Scientist: The target is a DUF86 domain-containing protein: MPRDARAYLADAIEACDAIVAAVEELDFQTYQGTRLVRSSVEREFILIGEALLVLSRVSEDIFASITQSRRIVDFRNQLTHQYPTVDDAIVWAIIEHDVPVLRTLTAP

The starting antibody Fv, with heavy (HC) and light (LC) chains each numbered sequentially, is: VH: EVQLVQSGAEVKKPGSSVKVSCKASGYTFTSSDIHWVRQAPGQGLEWIGYIIPDPGYTKYAQKFQGRVTLTSDKSTSTAYMELSSLRSEDTAVYYCARTPRGKNYLDVWGQGTTVTVSS VL: DIQMTQSPSSLSASVGDRVTITCRASEHIGYALSWYQQKPGKVPKLLIYNANKLAEGVPSRFSGSGSGTDFTLTISSLQPEDVATYYCQHLDTLSLTFGQGTRLEIK

Co-folded model of the target and the binder:
Amino acid sequence: MPRDARAYLADAIEACDAIVAAVEELDFQTYQGTRLVRSSVEREFILIGEALLVLSRVSEDIFASITQSRRIVDFRNQLTHQYPTVDDAIVWAIIEHDVPVLRTLTAP
Amino acid sequence: EVQLVQSGAEVKKPGSSVKVSCKASGYTFTSSDIHWVRQAPGQGLEWIGYIIPDPGYTKYAQKFQGRVTLTSDKSTSTAYMELSSLRSEDTAVYYCARTPRGKNYLDVWGQGTTVTVSS
Amino acid sequence: DIQMTQSPSSLSASVGDRVTITCRASEHIGYALSWYQQKPGKVPKLLIYNANKLAEGVPSRFSGSGSGTDFTLTISSLQPEDVATYYCQHLDTLSLTFGQGTRLEIK
């Protein structure tokens, strides 16, 4: 049997928590200047996008109902694309505004 | 005490521009985003946009795209909203408000700046 | 963009009444919803964040509930000082969206 849709949401939330931990106490200039942190954050976003992409195959209705899910999958595709450089300011805005929303999807 | 203090009321003619300031105090300016929200007389709250002061990233509501510019000056802890090509329907109270880093709510609001556009 | 639809647009109630105001999001937003109170002639004030957490200094007669798309603000026992317009709000990277507001009056 395929995994329950909530398991894929939990995977996305774990990745969100890793991002929050990686940028804890950083400002943008430090984030931008610290390649290991940026690489870790970008990898976690790829994991979020993968979890949401698998969710879209397991339950299209749940996936379509979640705000930002298609945009996060599109962002993951951008991170894996060969040509464009990642815009760190956009990543930072996603960390500040979209990560908190994703973290609320399964409720404490 | 965290405060956002805005510039004084403005009376403007149609077609002109207005620039409203919002000076922050009592916190590290770059630890929060600044949102701009307006309220026309008798109407609800309408979001204009936000700025993340470091690195200066901005996002605007589609309605205001092309007419609004948000900026900030980290050295004076001041955010600015400039709205161009003013019309009578831009008559409103304009607020700045902050979202602390990592939060999704507006916890501190400026006192508001009344902008009157009269033909 | 996400849409936030409040109901009712206005209501009148008596002191001591239980009052409920609803907000519906056009997409699932988890618990990422806040409520604001704006008294006449005043600036808006945060009441509730993350759907159900009371902001500092807010009386305990205010509560929030709901998740996903349907949210409720409740005043358990209406007081005269609660005359205000109430707004729900959501924020993501693309936008901050307010509901249309609910004007609450005392009979």

Colleague: All structures and outcomes here come from prediction, not measurement.

Scientist: In which direction does HC Tyr50→Phe + LC His28→Arg push binding?

Colleague: Sharply downward in the prediction, leaving no reliable pose. HC Tyr50 originally rests against target His97, and the LC His28 backbone pairs with target Ser65 and Thr67. Either replacement could be responsible.

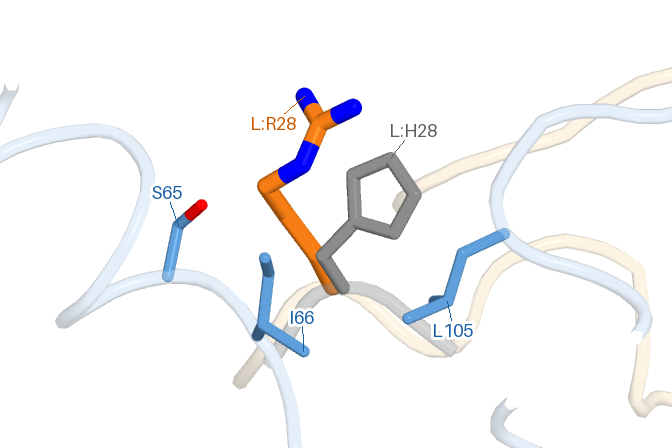
LC His28→Arg is overlaid on the earlier pose near target Ser65 and Ile66, with the old side chain gray, the new orange and target residues blue. The close-ups each come from a single predicted structure, whose polar contacts are dashed; the text follows the consensus of the predictions, so the two can differ.

Scientist: What is expected of HC Tyr50→Lys + HC Arg101→Asn + LC Asp92→Trp?

Colleague: Likely much weaker binding, with placement uncertain. Three contacts are at stake: HC Tyr50 against target His97, HC Arg101's hydrogen bond to the target Leu26 backbone, and LC Asp92's salt bridge with target Arg71.

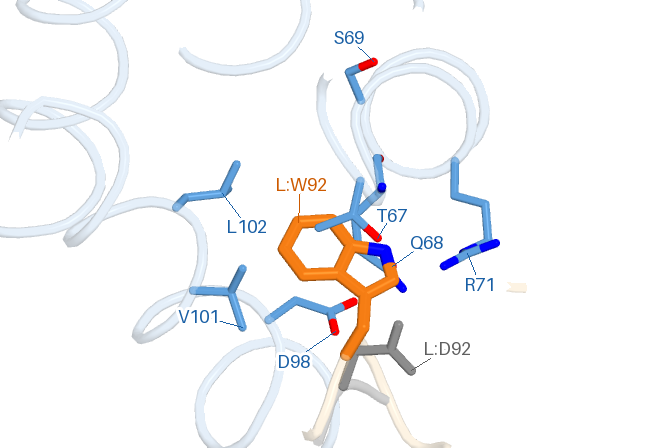
LC Asp92→Trp is overlaid on the earlier pose near target Arg71 and Asp98.

Scientist: Good or bad for binding: LC Ala32→Ser + LC Asp92→Asn + LC Thr93→Phe?

Colleague: Predicted to be very bad, with no dependable complex. LC Ala32 originally touches target Val101. Asparagine lacks the charge that pairs with target Arg71, and phenylalanine lacks the hydroxyl that bonds to target Asp98.

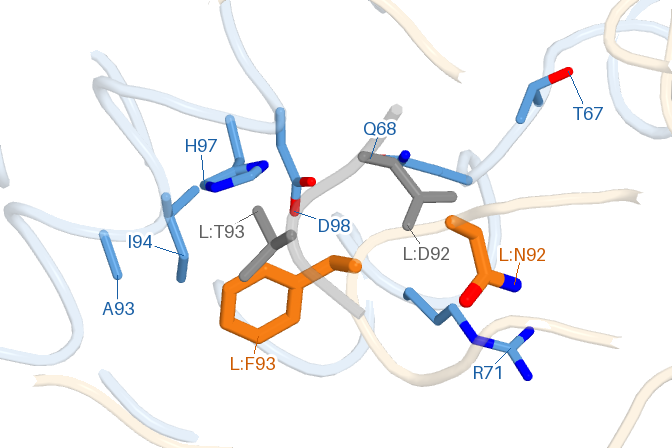
LC Thr93→Phe + LC Asp92→Asn appear with target Arg71 and Asp98.

Scientist: Is LC Thr93→Tyr a gain or a loss?

Colleague: A large predicted loss, without a trustworthy pose. Threonine, in CDR-L3, sits against target Ala93 and hydrogen-bonds to target Asp98. An aromatic ring probably cannot reproduce that close polar fit.

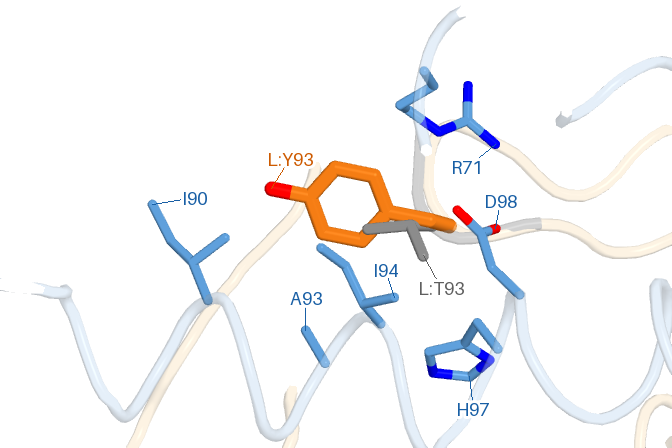
LC Thr93→Tyr appears with target Ala93 and Asp98.

Scientist: Which way does HC Asp54→Asn + LC Thr93→Phe move binding?

Colleague: Far downward, as modelled, and the pose is unresolved. Asparagine removes a negative charge near target Asp27, but any benefit is probably overwhelmed by another ring at LC 93.

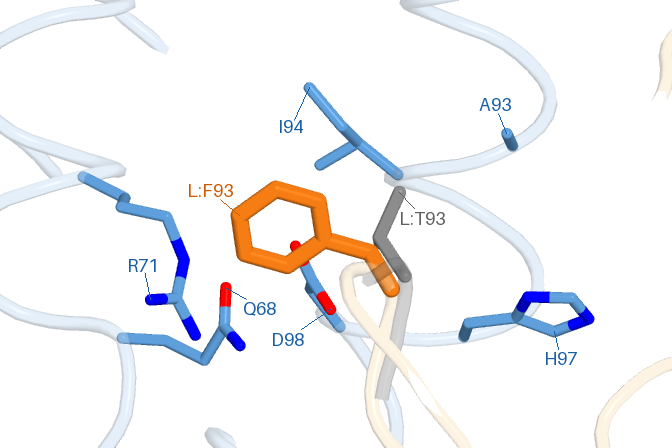
LC Thr93→Phe is overlaid on the earlier pose near target Ala93 and Asp98.

Scientist: How should HC Asp54→Ser + HC Gly102→Leu + LC Leu94→Glu compare with the start?

Colleague: Predicted binding improves, making this the working design. Serine removes the charge near target Asp27. Where glycine only grazed the surface, leucine contacts target Val23, Glu24, Ile95 and Glu96, its backbone bonding to the last. Glutamate keeps the packing against target Arg71 and adds a salt bridge. Each may contribute.

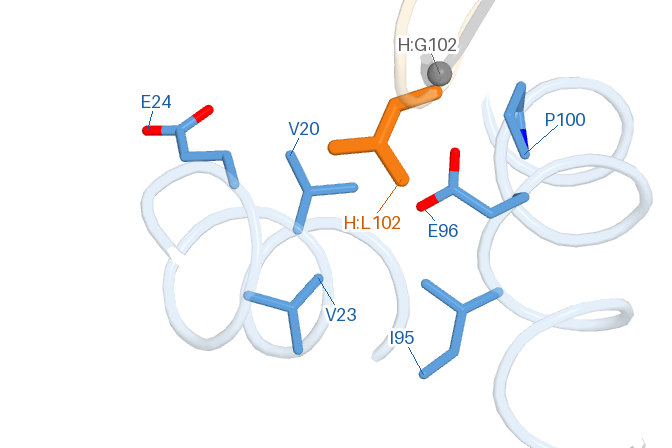
HC Gly102→Leu appears with target Val23, Glu24, Ile95 and Glu96.

Scientist: Is HC Arg101→Lys good or bad?

Colleague: Neither, by prediction, so arginine stays. Lysine preserves the salt bridge to target Glu96 and bonds to the target Val23 and Leu26 backbones, while its packing shifts from target Trp92 and Glu96 to Glu24.

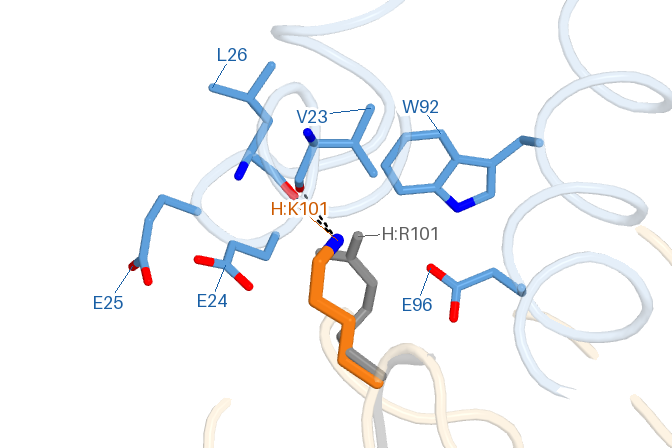
HC Arg101→Lys appears with target Val23, Leu26 and Glu96.

Scientist: Gain or loss for HC Tyr50→Thr + LC Leu91→Pro + LC Glu94→Phe?

Colleague: A heavy computed loss, with no credible pose. HC Tyr50 and LC Leu91 both lie against target His97 in the working design. Proline may distort its loop, and phenylalanine cannot form a salt bridge with target Arg71.

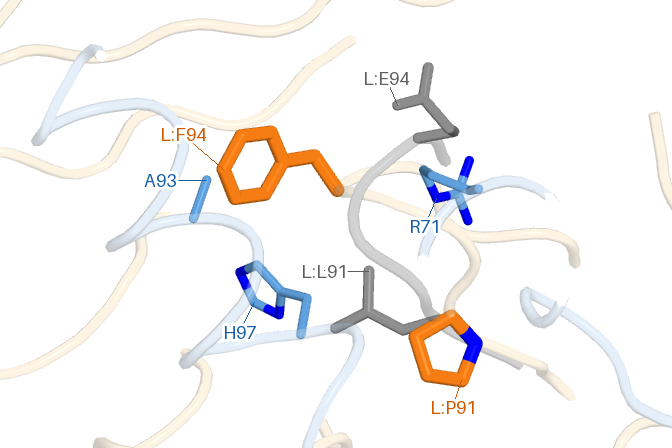
LC Glu94→Phe + LC Leu91→Pro are overlaid on the earlier pose near target Arg71 and His97.

Scientist: Where does HC Ser31→Arg take binding?

Colleague: Upward in the prediction, and it joins the working design. Serine has no consistent target contact, whereas arginine reaches from CDR-H1 to hydrogen-bond with the target Glu24 backbone. That apparently outweighs HC Leu102 losing contact with target Val23.

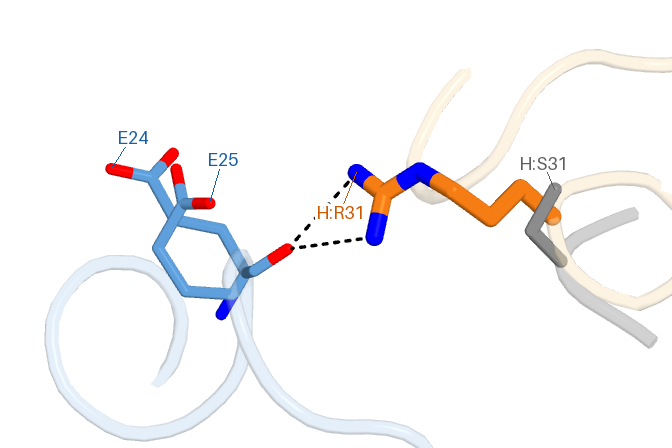
HC Ser31→Arg appears with target Glu24 and Glu25.

Scientist: What is the outlook for HC Asn104→Thr + LC Gly30→Leu + LC Tyr31→Arg?

Colleague: Comparable predicted binding, so the mutant is set aside. Threonine settles against target Pro100, and leucine against target Ile66, Val101, Leu102 and Leu105. However, arginine engages target Thr104 less than tyrosine does, and LC Glu27 loses its hydrogen bond to target Thr67. These changes may cancel.

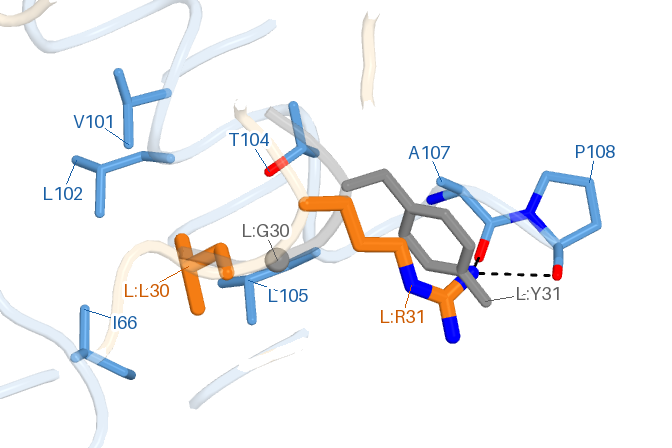
LC Tyr31→Arg + LC Gly30→Leu appear with target Val101, Thr104 and Leu105.

Scientist: Good or bad on the current working design: HC Arg101→Lys?

Colleague: Bad, the prediction says. Arginine here also bonds to the target Glu24 backbone. Lysine misses that bond, perhaps explaining why a previously tolerated replacement now has a cost.

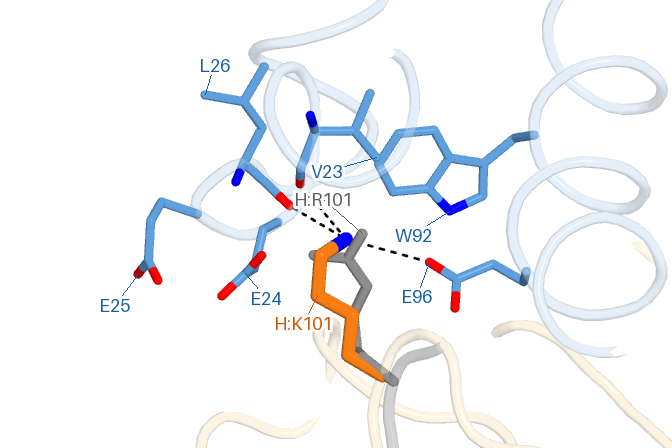
HC Arg101→Lys appears with target Glu24, Trp92 and Glu96.

Scientist: Would you call LC Tyr31→Glu + LC Thr93→Ser a gain or a loss?

Colleague: A predicted wash, and neither is kept. Serine retains hydrogen bonding to target Asp98 and adds a bond to target Arg71, which loses its salt bridge with LC Asp92. Glutamate's backbone still bonds to target Thr104.

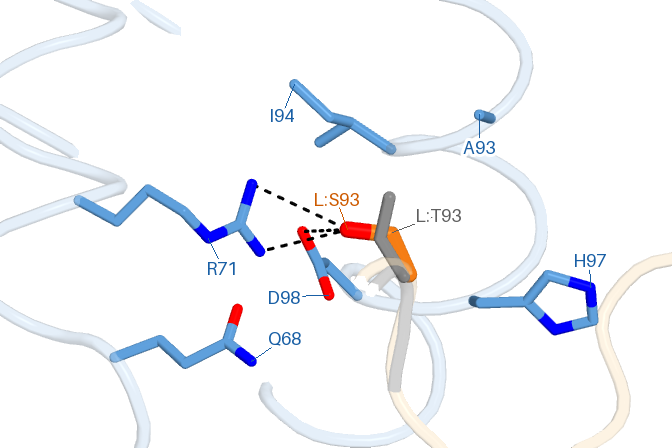
LC Thr93→Ser appears with target Arg71 and Asp98.

Scientist: In which direction does HC Pro55→Thr push binding?

Colleague: Nowhere, as computed, so proline stays. Threonine keeps contact with target Phe28 and Ala89 and adds Trp92, while HC Tyr57 loses target Ala89, possibly an even trade.

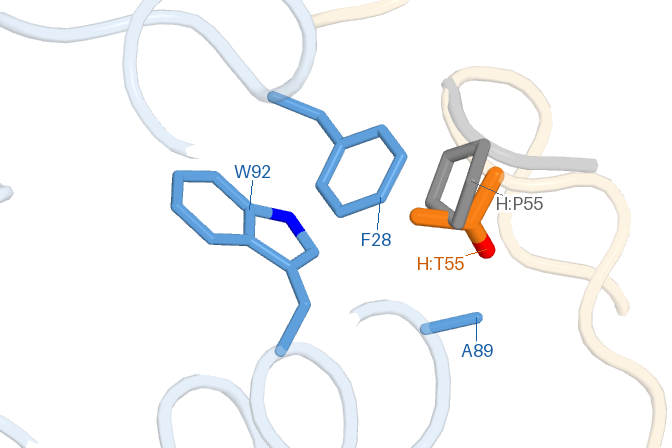
HC Pro55→Thr appears with target Phe28, Ala89 and Trp92.

Scientist: What should we expect from HC Asp33→Ser + LC Tyr31→Arg?

Colleague: Improved predicted binding, and both are carried forward. Serine keeps the hydrogen bond to target His97 while removing a negative charge beside target Glu96. Arginine keeps the backbone bonds to target Thr104 but loses tyrosine's packing. Reduced repulsion is plausible, though neither replacement is tested alone.

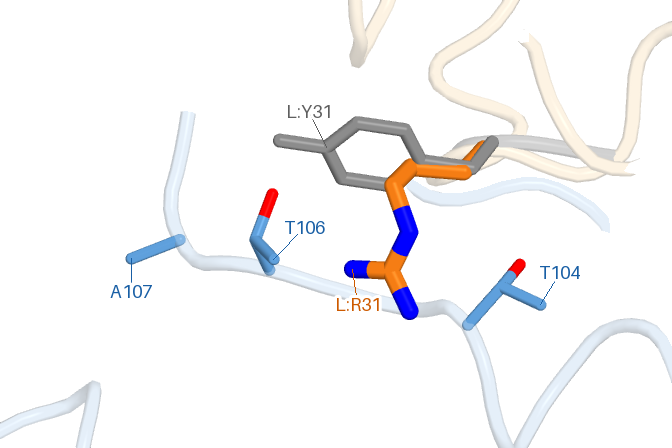
LC Tyr31→Arg appears with target Thr104 and Ala107.

Scientist: Good or bad: HC Ser54→Gly + HC Asn104→Arg + LC Thr93→Trp?

Colleague: Very bad for modelled binding, so none is kept. Glycine's backbone bonds to target Gln29, arginine touches target Val101, and tryptophan spreads over target Arg71 and the helix around Ile94. The added contacts don't explain the decline, but losing threonine's side-chain bonds to target Ala93 and Asp98 might.

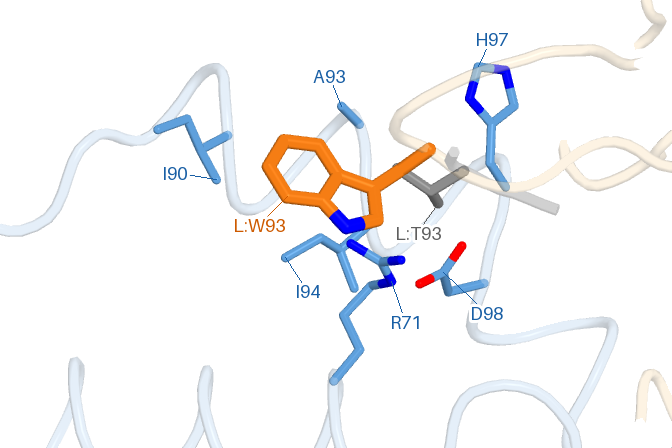
LC Thr93→Trp appears with target Arg71, Ile94 and Asp98.

Scientist: Which design is best overall?

Colleague: The one carrying HC Ser31→Arg + HC Asp33→Ser + HC Asp54→Ser + HC Gly102→Leu + LC Tyr31→Arg + LC Leu94→Glu. It has a confidently modelled interface and is predicted to be far better than the start: VH: EVQLVQSGAEVKKPGSSVKVSCKASGYTFTRSSIHWVRQAPGQGLEWIGYIIPSPGYTKYAQKFQGRVTLTSDKSTSTAYMELSSLRSEDTAVYYCARTPRLKNYLDVWGQGTTVTVSS VL: DIQMTQSPSSLSASVGDRVTITCRASEHIGRALSWYQQKPGKVPKLLIYNANKLAEGVPSRFSGSGSGTDFTLTISSLQPEDVATYYCQHLDTESLTFGQGTRLEIK

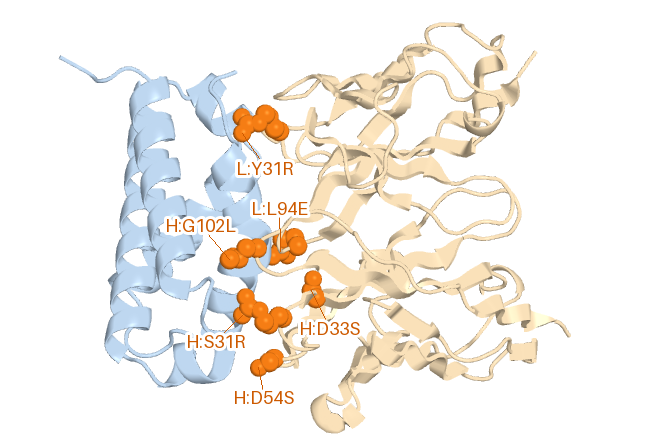
The final complex shows the target in pale blue, the binder in pale orange and the changed side chains as orange spheres.

Scientist: What does this target want from a binder?

Colleague: The predictions favor arginines at HC 31 and 101 bonding to the target backbone around Glu24, with HC Arg101 also pairing with target Glu96. As parts of combined replacements, they favor leucine at HC 102 for packing, neutral serines at HC 33 and 54 near target acids, and glutamate at LC 94 facing target Arg71.

LC 28 and 31 bond through their backbones, and LC 31 accepts varied side chains. Keeping HC Tyr50 against target His97 and LC Asp92 beside target Arg71 looks prudent, though neither is changed alone. At LC 93, the predictions favor a small hydroxyl side chain facing target Asp98 and argue against aromatics: every mutant carrying one there fares far worse.